Engineer: The target is a sulfurtransferase from Gammaproteobacteria: MNEQQASTAFDRDGFLNEPADWNETLAASIAQRDGINDLTPAHWKVLLSLREHYQRHHSPPLFRHICYVFEFERHCIEHLFPSQREPWRIAGLPNPGEETKTYM

The starting antibody Fv, numbered sequentially along each chain, is: VH: QVQLVQSGAEVKKPGSSVKVSCKASGYTFTYHDINWVRQAPGQGLEWMGRVLPILKETDYAEKFKKRVTITADKSTSTAYMELSSLRSEDTAVYYCARDSVSINGLEYWGQGTLVTVSS VL: EIVLTQSPDFQSVTPKEKVTITCSANSAVRRIYWYQQKPDQSPKLWVHGTSNLASGVPSRFSGSGSGTDFTLTINSLEAEDAATYYCHHNREGSSTFGGGTKVEIK

Computed backbone of the complex, before any changes:
Amino acid sequence: MNEQQASTAFDRDGFLNEPADWNETLAASIAQRDGINDLTPAHWKVLLSLREHYQRHHSPPLFRHICYVFEFERHCIEHLFPSQREPWRIAGLPNPGEETKTYM
Amino acid sequence: QVQLVQSGAEVKKPGSSVKVSCKASGYTFTYHDINWVRQAPGQGLEWMGRVLPILKETDYAEKFKKRVTITADKSTSTAYMELSSLRSEDTAVYYCARDSVSINGLEYWGQGTLVTVSS
Amino acid sequence: EIVLTQSPDFQSVTPKEKVTITCSANSAVRRIYWYQQKPDQSPKLWVHGTSNLASGVPSRFSGSGSGTDFTLTINSLEAEDAATYYCHHNREGSSTFGGGTKVEIK
């Protein structure tokens, strides 16, 4: 993806403008910008779980619920990602807005 | 609609191998594990292993680890289970099943493939 | 390795009576899944996350438990509930089923 396409594909907060454009190559490139050079199976489980949950419910899950579902340790998000914002952005989900970001 | 369609029944001789296919449709194939579960006549369910196609990562049950190979072909959206060195006790119905990554349960199942091992 | 032990192996129950199926793990687990299987059919996901009924499952079913002991309950048995029920544990690296509990109408 060239610089012009990347600029129009993302909003000013780094979220993908069109969720339908998401794929695994795009996810890896977003992760790389966020300092995650290698998405392990555990990373993919979290990212794909976020996408499936959003597709079913149109709302964010609690991240601790994802860790619970896969029987990962309770703080698995903090061990896999720098913060809770990265997995949402890497999963290509819609910008949650300023108020929701406070609780992420 | 999510569908898993398996290859047809097979009759095999002891010592040979069998390769069962599971063609997936109705979802993005690479984003979900495909599990293989068998059931001998009158017996319970026995997990054999799984593949995560996006990374081609596999997990195998210890019982089958030396004889089973599970693979995935992204271009055809098809998973395969190959069991070698067949014995009569390998006679069973073999199922493929897809997880749901948000609930981690086996939400969709193929129709099953009967493999009969006899001389 | 997690081992799931179901009890009983078999029950014959009068219609409208309560059915209780137990699943015991050899060490603590967070979640159990339940499947229903009728003769000559593929298994169906019945309960996920210990207590959540899958789509289309009648409300007479309930799942409960924690730690090592889990239960599937049919509050008032109907003829269509005659089947074999399996508990299942799924985690990173491995997956395992209980031995099954066959439920028949007396």
């Amino acid at each position: 993806m060239n610089e012009q396409q990347a600029s129009t594909a993302f909003d000013r907060d780094g979220f993908l403008n069109e969720p339908a454009d998401w794929n695994e190559t795009l996810a890896a490139s977003i992760a790389q910008r966020d300092g995650i050079n290698d998405l392990t199976p555990a990373h993919w489980k979290v990212l794909l779980s976020l996408r499936e949950h959003y597709q079913r419910h149109h709302s964010p899950p609690l991240f601790r619920h994802i860790c619970y579902v896969f029987e990962f340790e309770r703080h698995c998000i903090e061990h896999l990602f720098p913060s809770q914002r990265e997995p949402w952005r890497i999963a290509g989900l819609p910008n949650p807005g300023e108020e929701t970001k406070t609780y992420m | 609609q999510v569908q898993l369609v398996q290859s047809g029944a097979e009759v095999k001789k002891p010592g040979s191998s069998v390769k069962v296919s599971c063609k997936a449709s109705g979802y993005t194939f690479t984003y979900h594990d495909i599990n293989w579960v068998r059931q001998a006549p009158g017996q319970g369910l026995e997990w054999m292993g799984r593949v995560l196609p996006i990374l081609k990562e596999t997990d195998y049950a210890e019982k089958f680890k030396k004889r089973v190979t599970i693979t995935a072909d992204k271009s055809t959206s098809t998973a395969y289970m190959e069991l070698s060195s067949l014995r009569s006790e390998d006679t069973a119905v073999y199922y493929c099943a897809r997880d749901s990554v948000s609930i981690n349960g086996l939400e969709y199942w193929g129709q099953g493939t009967l493999v009969t091992v006899s001389s | 390795e997690i081992v799931l032990t179901q009890s009983p192996d078999f029950q014959s129950v009068t219609p409208k009576e309560k059915v209780t199926i137990t699943c015991s793990a050899n060490s603590a687990v967070r979640r159990i899944y339940w499947y229903q299987q009728k003769p000559d059919q593929s298994p169906k996901l019945w309960v996920h996350g210990t207590s959540n009924l899958a789509s289309g499952v009648p409300s007479r079913f309930s799942g409960s438990g924690s730690g090592t002991d889990f239960t599937l309950t049919i509050n008032s048995l109907e003829a269509e509930d005659a089947a074999t029920y399996y508990c299942h544990h799924n985690r990173e690296g491995s997956s395992t089923f209980g031995g099954g509990t066959k439920v028949e109408i007396k």

Analyst: Every structure and outcome here comes from prediction rather than measurement.

Engineer: Heavy L55 rests against target P41 and W44. After heavy L55Q, does the antibody bind more or less avidly?

Analyst: Less avidly, by prediction. No reliable pose emerges, but glutamine probably suits those nonpolar rings less than leucine does.

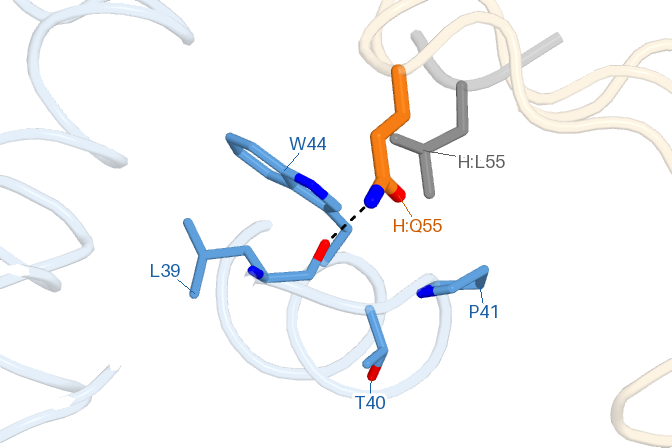
Heavy L55Q near target P41 and W44, with the old side chain gray, the new one orange and target residues blue. Throughout, dashed lines are the polar contacts of just the one model drawn; a bond that most other predictions lack is treated as absent in the text.

Engineer: Light R30 lies against target Y68 and E71 and hydrogen-bonds to the F72 backbone. What's the binding outcome of light R30F?

Analyst: A predicted reduction. The new contacts are uncertain; a rigid ring may fit this spot poorly.

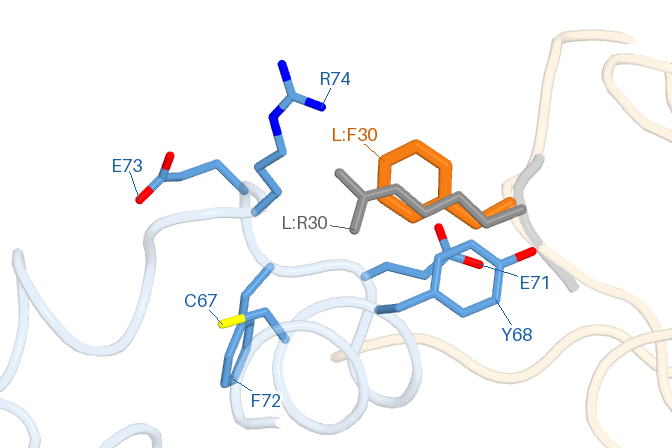
Light R30F near target Y68, E71 and F72.

Engineer: Heavy I54 touches target E24 and W44, heavy N104 touches V69 and F70, heavy E107 pairs with R56, and light E92 touches F72. What do heavy I54Q, N104D and E107S with light E92D do to affinity?

Analyst: They sharply reduce predicted affinity. With four changes and no dependable pose, this round cannot single out a cause.

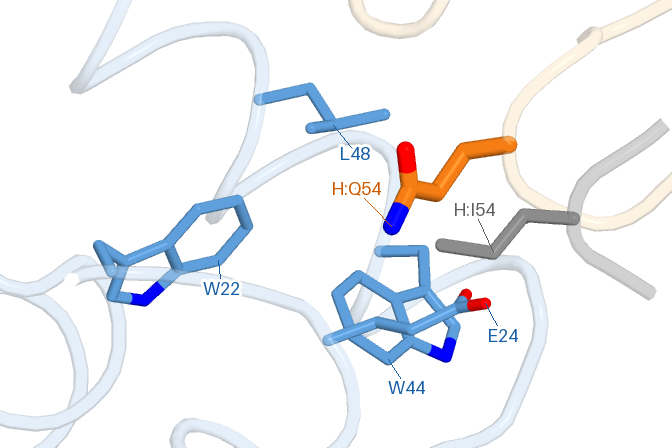
Heavy I54Q near target W22, E24, W44 and L48.

Engineer: Is heavy I54Q alone, at that contact with target E24 and W44, harmful or helpful?

Analyst: Very harmful, the prediction says, so it could account for the previous loss. Its placement is unresolved, but target W44 probably prefers a hydrophobic neighbor to an amide.

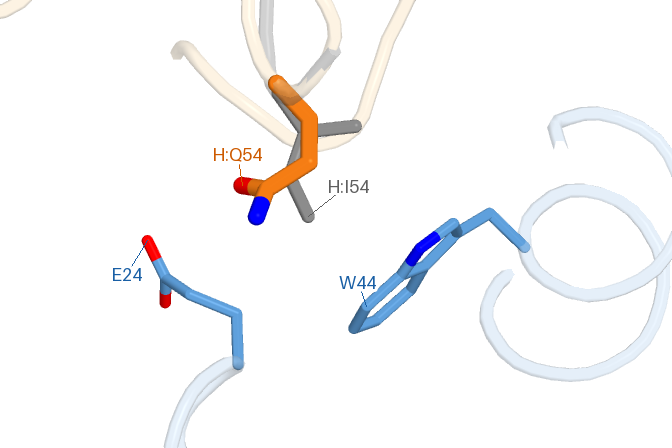
Heavy I54Q, overlaid on the template's pose, near target E24 and W44.

Engineer: Light R30 meets target Y68, E71 and F72, while light Y33 grazes V69. Does light R30Y with Y33S outperform the template?

Analyst: No, it is predicted to underperform, with no clear pose. A ring at light 30 may again be awkward, though Y33S could contribute.

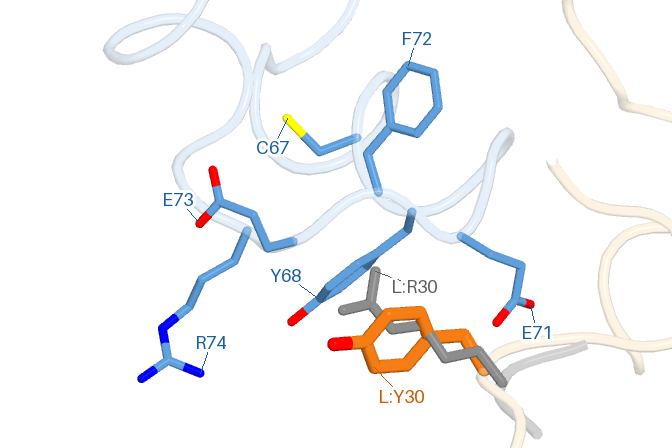
Light R30Y near target Y68, E71 and F72.

Engineer: Heavy I103 brushes target E52 and V69. With heavy I103E, plus light R30S beside target Y68 and E71, is binding tighter or weaker?

Analyst: Weaker, as modelled. The geometry is uncertain, but the glutamate might repel target E52, and serine might offer too little packing.

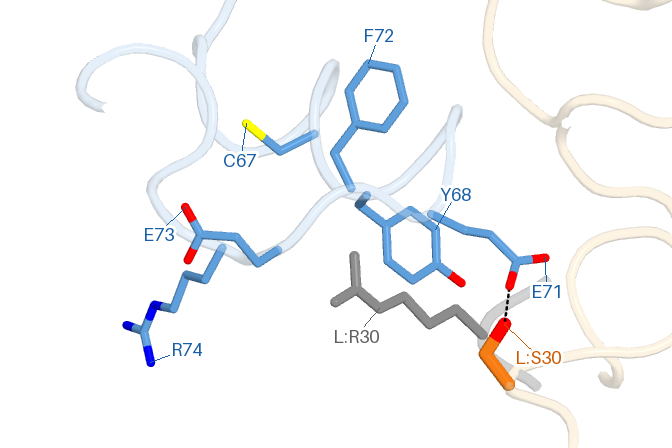
Light R30S near target Y68, E71 and F72.

Engineer: Heavy L52 has no consistent target contact, and light Y33 only skims target V69. What comes of heavy L52M with light Y33M?

Analyst: A large predicted improvement, and both enter the template. Neither methionine holds a steady contact. Light R31 gains a hydrogen bond to the target V69 backbone while heavy Y31 loses one to E24, which hardly explains the gain.

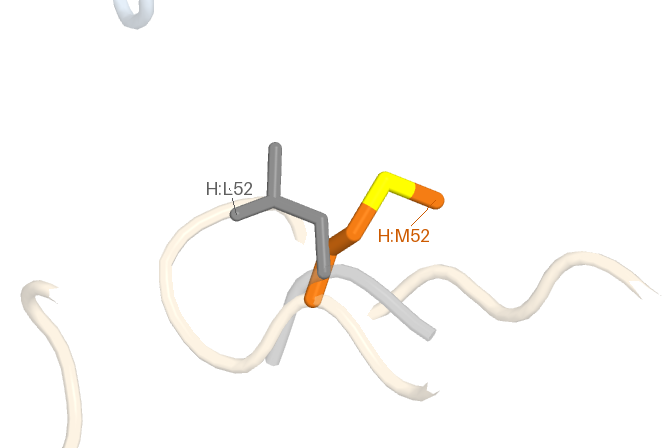
Heavy L52M, with no target residue close enough to draw.

Engineer: Heavy Y31 touches target W22 and L48, heavy S100 hydrogen-bonds to E52, light R30 bonds to the C67 and F72 backbones, and light G49 grazes Y68. What do heavy Y31S and S100D with light R30K and G49A do to affinity?

Analyst: Predicted affinity falls steeply, leaving no trustworthy pose. Losing the tyrosine's packing or placing aspartate beside target E52 could be responsible.

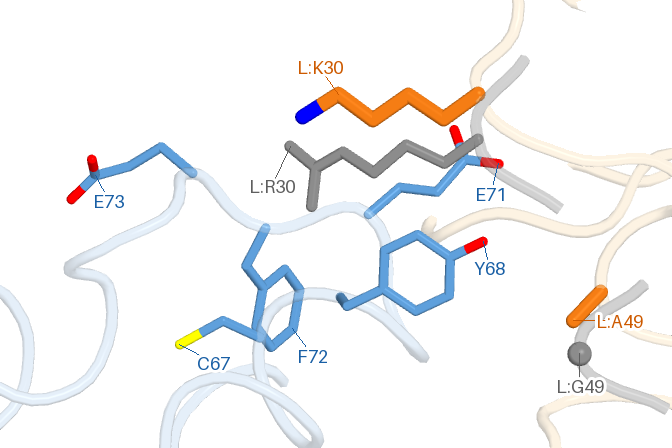
Light R30K and G49A near target C67, Y68, E71 and F72.

Engineer: Light E92 now just brushes target P41. Is light E92M harmful or helpful?

Analyst: Helpful, by prediction, and it joins the template. Methionine nestles against target P41, K45 and F72. Its flexible, nonpolar side chain likely suits the two rings and the lysine's hydrocarbon stem.

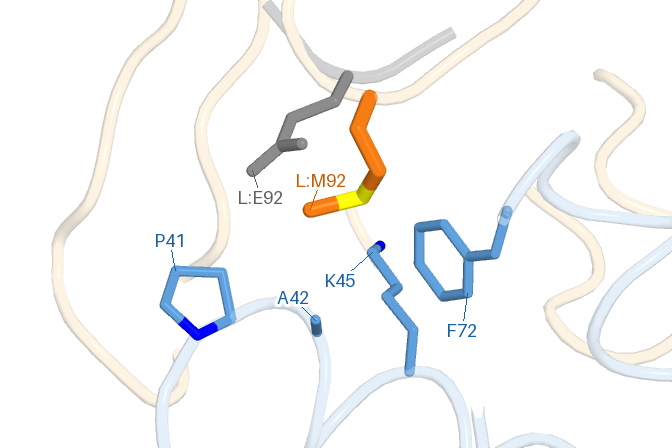
Light E92M near target P41, K45 and F72.

Engineer: Heavy I54 and L55 cover target E24, P41 and W44. Light V29 grazes target E71, and light H89 hydrogen-bonds to it. Do heavy I54Y and L55F with light V29E and H89K beat the template?

Analyst: No, they are predicted to fall far short. Light K89 forms a salt bridge with target E71, but light E29 brings a like charge close. Heavy Y54 loses target W44, and heavy M52 loses the packing it now has against P41, W44 and K45. Repulsion and disrupted packing may both matter.

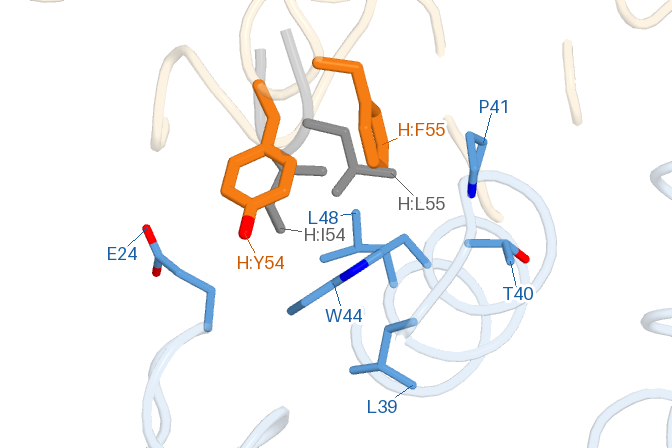
Heavy I54Y and L55F near target E24, P41 and W44.

Engineer: Heavy V101 touches target K45, L48, S49 and F70, and its backbone bonds to S49 and E52. After heavy V101I, is binding more or less avid?

Analyst: Less avid, as computed. Isoleucine keeps the packing and adds target E52, but both backbone bonds go, as does the salt bridge from heavy E107 to target R56. Its shape may shift the loop.

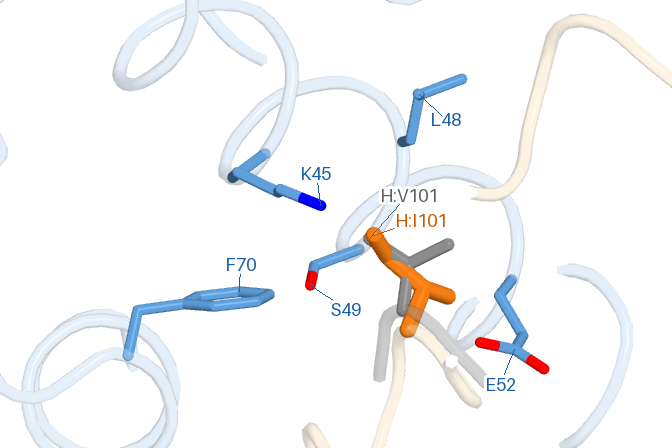
Heavy V101I near target L48, S49 and E52.

Engineer: Beside that valine, heavy S102 bonds to target E52 and touches H53, while light R30 and R31 span target Y68, V69, E71 and F72. What's the outcome of heavy V101L and S102L with light R30V and R31I?

Analyst: A predicted improvement, so all four carry forward. Heavy L101 contacts target L48 and E52 and keeps the S49 bond, while heavy L102 lies along E52, H53 and R56. Light V30 and I31 retain their packing and backbone bonds to target E71, so neither arginine seems essential. Nonpolar packing may offset lost polar contacts, but no change is isolated.

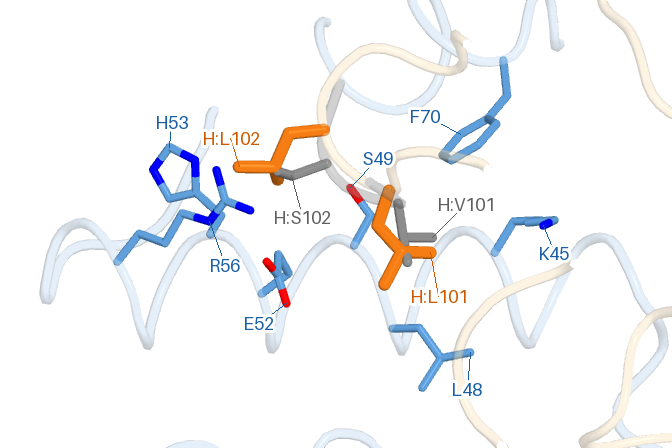
Heavy V101L and S102L near target L48, E52, H53 and R56.

Engineer: Heavy D33 forms a salt bridge with target K45. Heavy N104 touches target V69 and F70 and bonds to the V69 backbone. What do heavy D33Q and N104L do to affinity?

Analyst: They greatly lower predicted affinity. Glutamine makes no stable contact, and leucine keeps only the packing against target V69. Losing either polar anchor could explain it.

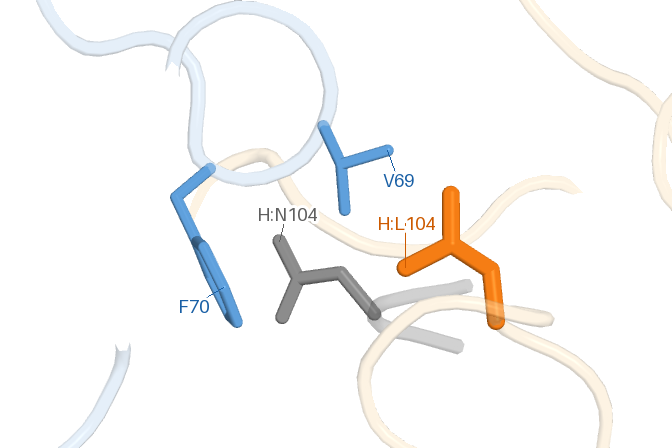
Heavy N104L near target V69 and F70.

Engineer: Heavy T30 skims target E24, and heavy D33 pairs with K45. Is heavy T30N with D33P harmful or helpful?

Analyst: Very harmful, as modelled. Asparagine gains a hydrogen bond to target E24, but the salt bridge disappears and heavy M52 loses P41 and K45. Both rounds that remove the aspartate fare badly, suggesting its charge matters.

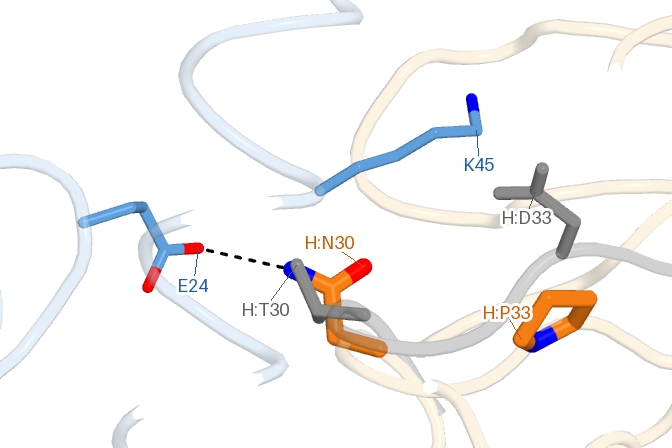
Heavy T30N and D33P near target E24 and K45.

Engineer: Heavy L101 and L102 cover the target helix from L48 to R56. Does heavy L101K with L102I outperform the template?

Analyst: No, it is predicted to underperform badly, without a settled pose. Burying lysine could be costly, or isoleucine's branching could disturb the loop.

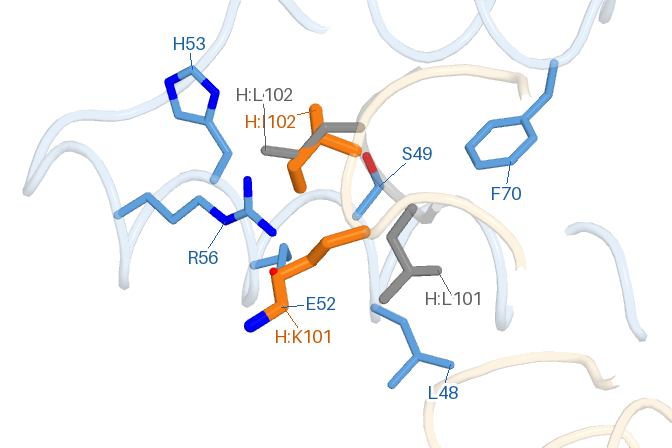
Heavy L101K and L102I, overlaid on the template's pose, near target L48, E52 and R56.

Engineer: Heavy N104 has that bond to the target V69 backbone. After heavy N104I alone, is binding stronger or weaker?

Analyst: Much weaker, by prediction. Isoleucine still touches target V69 and F70 but cannot supply the hydrogen bond, and heavy L101 and Y31 lose theirs to S49 and E24. The amide probably helps position the loop.

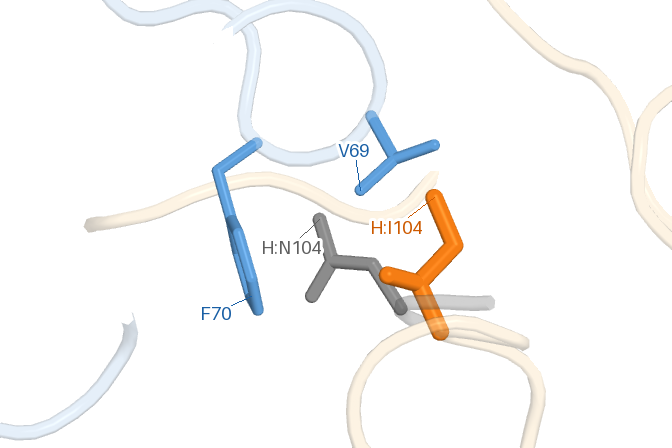
Heavy N104I near target V69 and F70.

Engineer: Heavy Y31 meets target W22, E24 and L48, and heavy L102 meets E52, H53 and R56. Light I31 touches target Y68 and V69, and light H89 bonds to E71. What results from heavy Y31K and L102S with light I31R and H89K?

Analyst: A large predicted reduction, with contacts unresolved. Trading so much packing surface for charged or small side chains is a plausible cause.

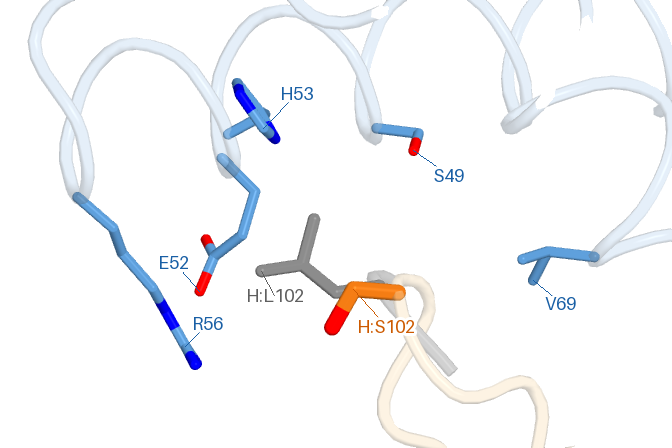
Heavy L102S, overlaid on the template's pose, near target E52, H53 and R56.

Engineer: Heavy L55 sits on target P41 and W44, and heavy L101 meets L48, S49 and E52. What do heavy L55R and L101Y do to affinity?

Analyst: They reduce predicted affinity. Arginine keeps the packing and adds a salt bridge to target D38, while tyrosine bonds to H53 but leaves L48 and S49. Heavy Y31 also loses target W22 and its E24 bond. The losses apparently outweigh the additions.

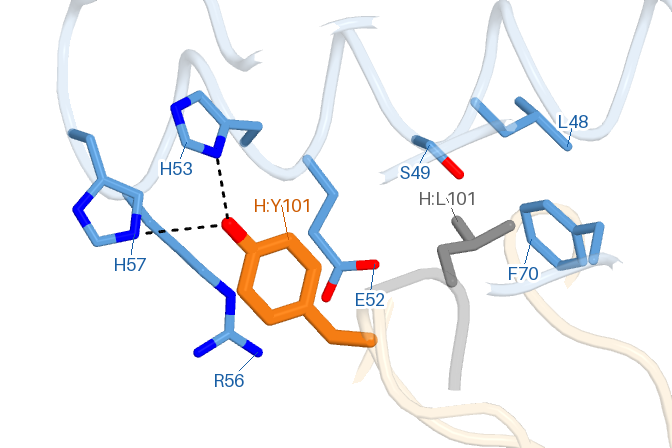
Heavy L101Y near target L48, E52, H53 and R56.

Engineer: Which design is best overall?

Analyst: The one with heavy L52M, V101L and S102L and light R30V, R31I, Y33M and E92M. Its modelled interface is confident, and it is predicted to bind far better than the start: VH: QVQLVQSGAEVKKPGSSVKVSCKASGYTFTYHDINWVRQAPGQGLEWMGRVMPILKETDYAEKFKKRVTITADKSTSTAYMELSSLRSEDTAVYYCARDSLLINGLEYWGQGTLVTVSS VL: EIVLTQSPDFQSVTPKEKVTITCSANSAVVIIMWYQQKPDQSPKLWVHGTSNLASGVPSRFSGSGSGTDFTLTINSLEAEDAATYYCHHNRMGSSTFGGGTKVEIK

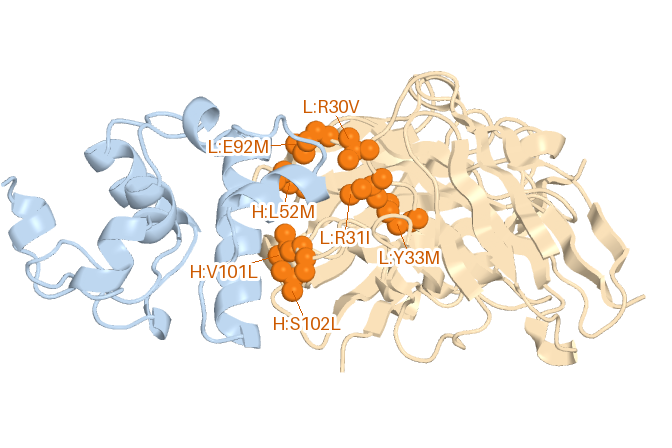
The final complex, with the target pale blue, the binder pale orange and changed side chains as orange spheres.

Engineer: What does this target want from a binder?

Analyst: The predictions favor aliphatic side chains at heavy 54 and 55 against target W44 and P41, and methionine at light 92 against P41, K45 and F72. On evidence from combined changes only, they also favor methionines at heavy 52 and light 33, leucines at heavy 101 and 102, and branched nonpolar residues at light 30 and 31.

They favor keeping the polar anchors too: heavy N104 to the target V69 backbone and, less directly supported, heavy D33 to K45, heavy Y31 to E24 and light H89 to E71. They disfavor glutamine at heavy 54 or 55, isoleucine at heavy 101 or 104, aromatic rings at light 30 and, tentatively, new acidic residues beside target E52 or E71.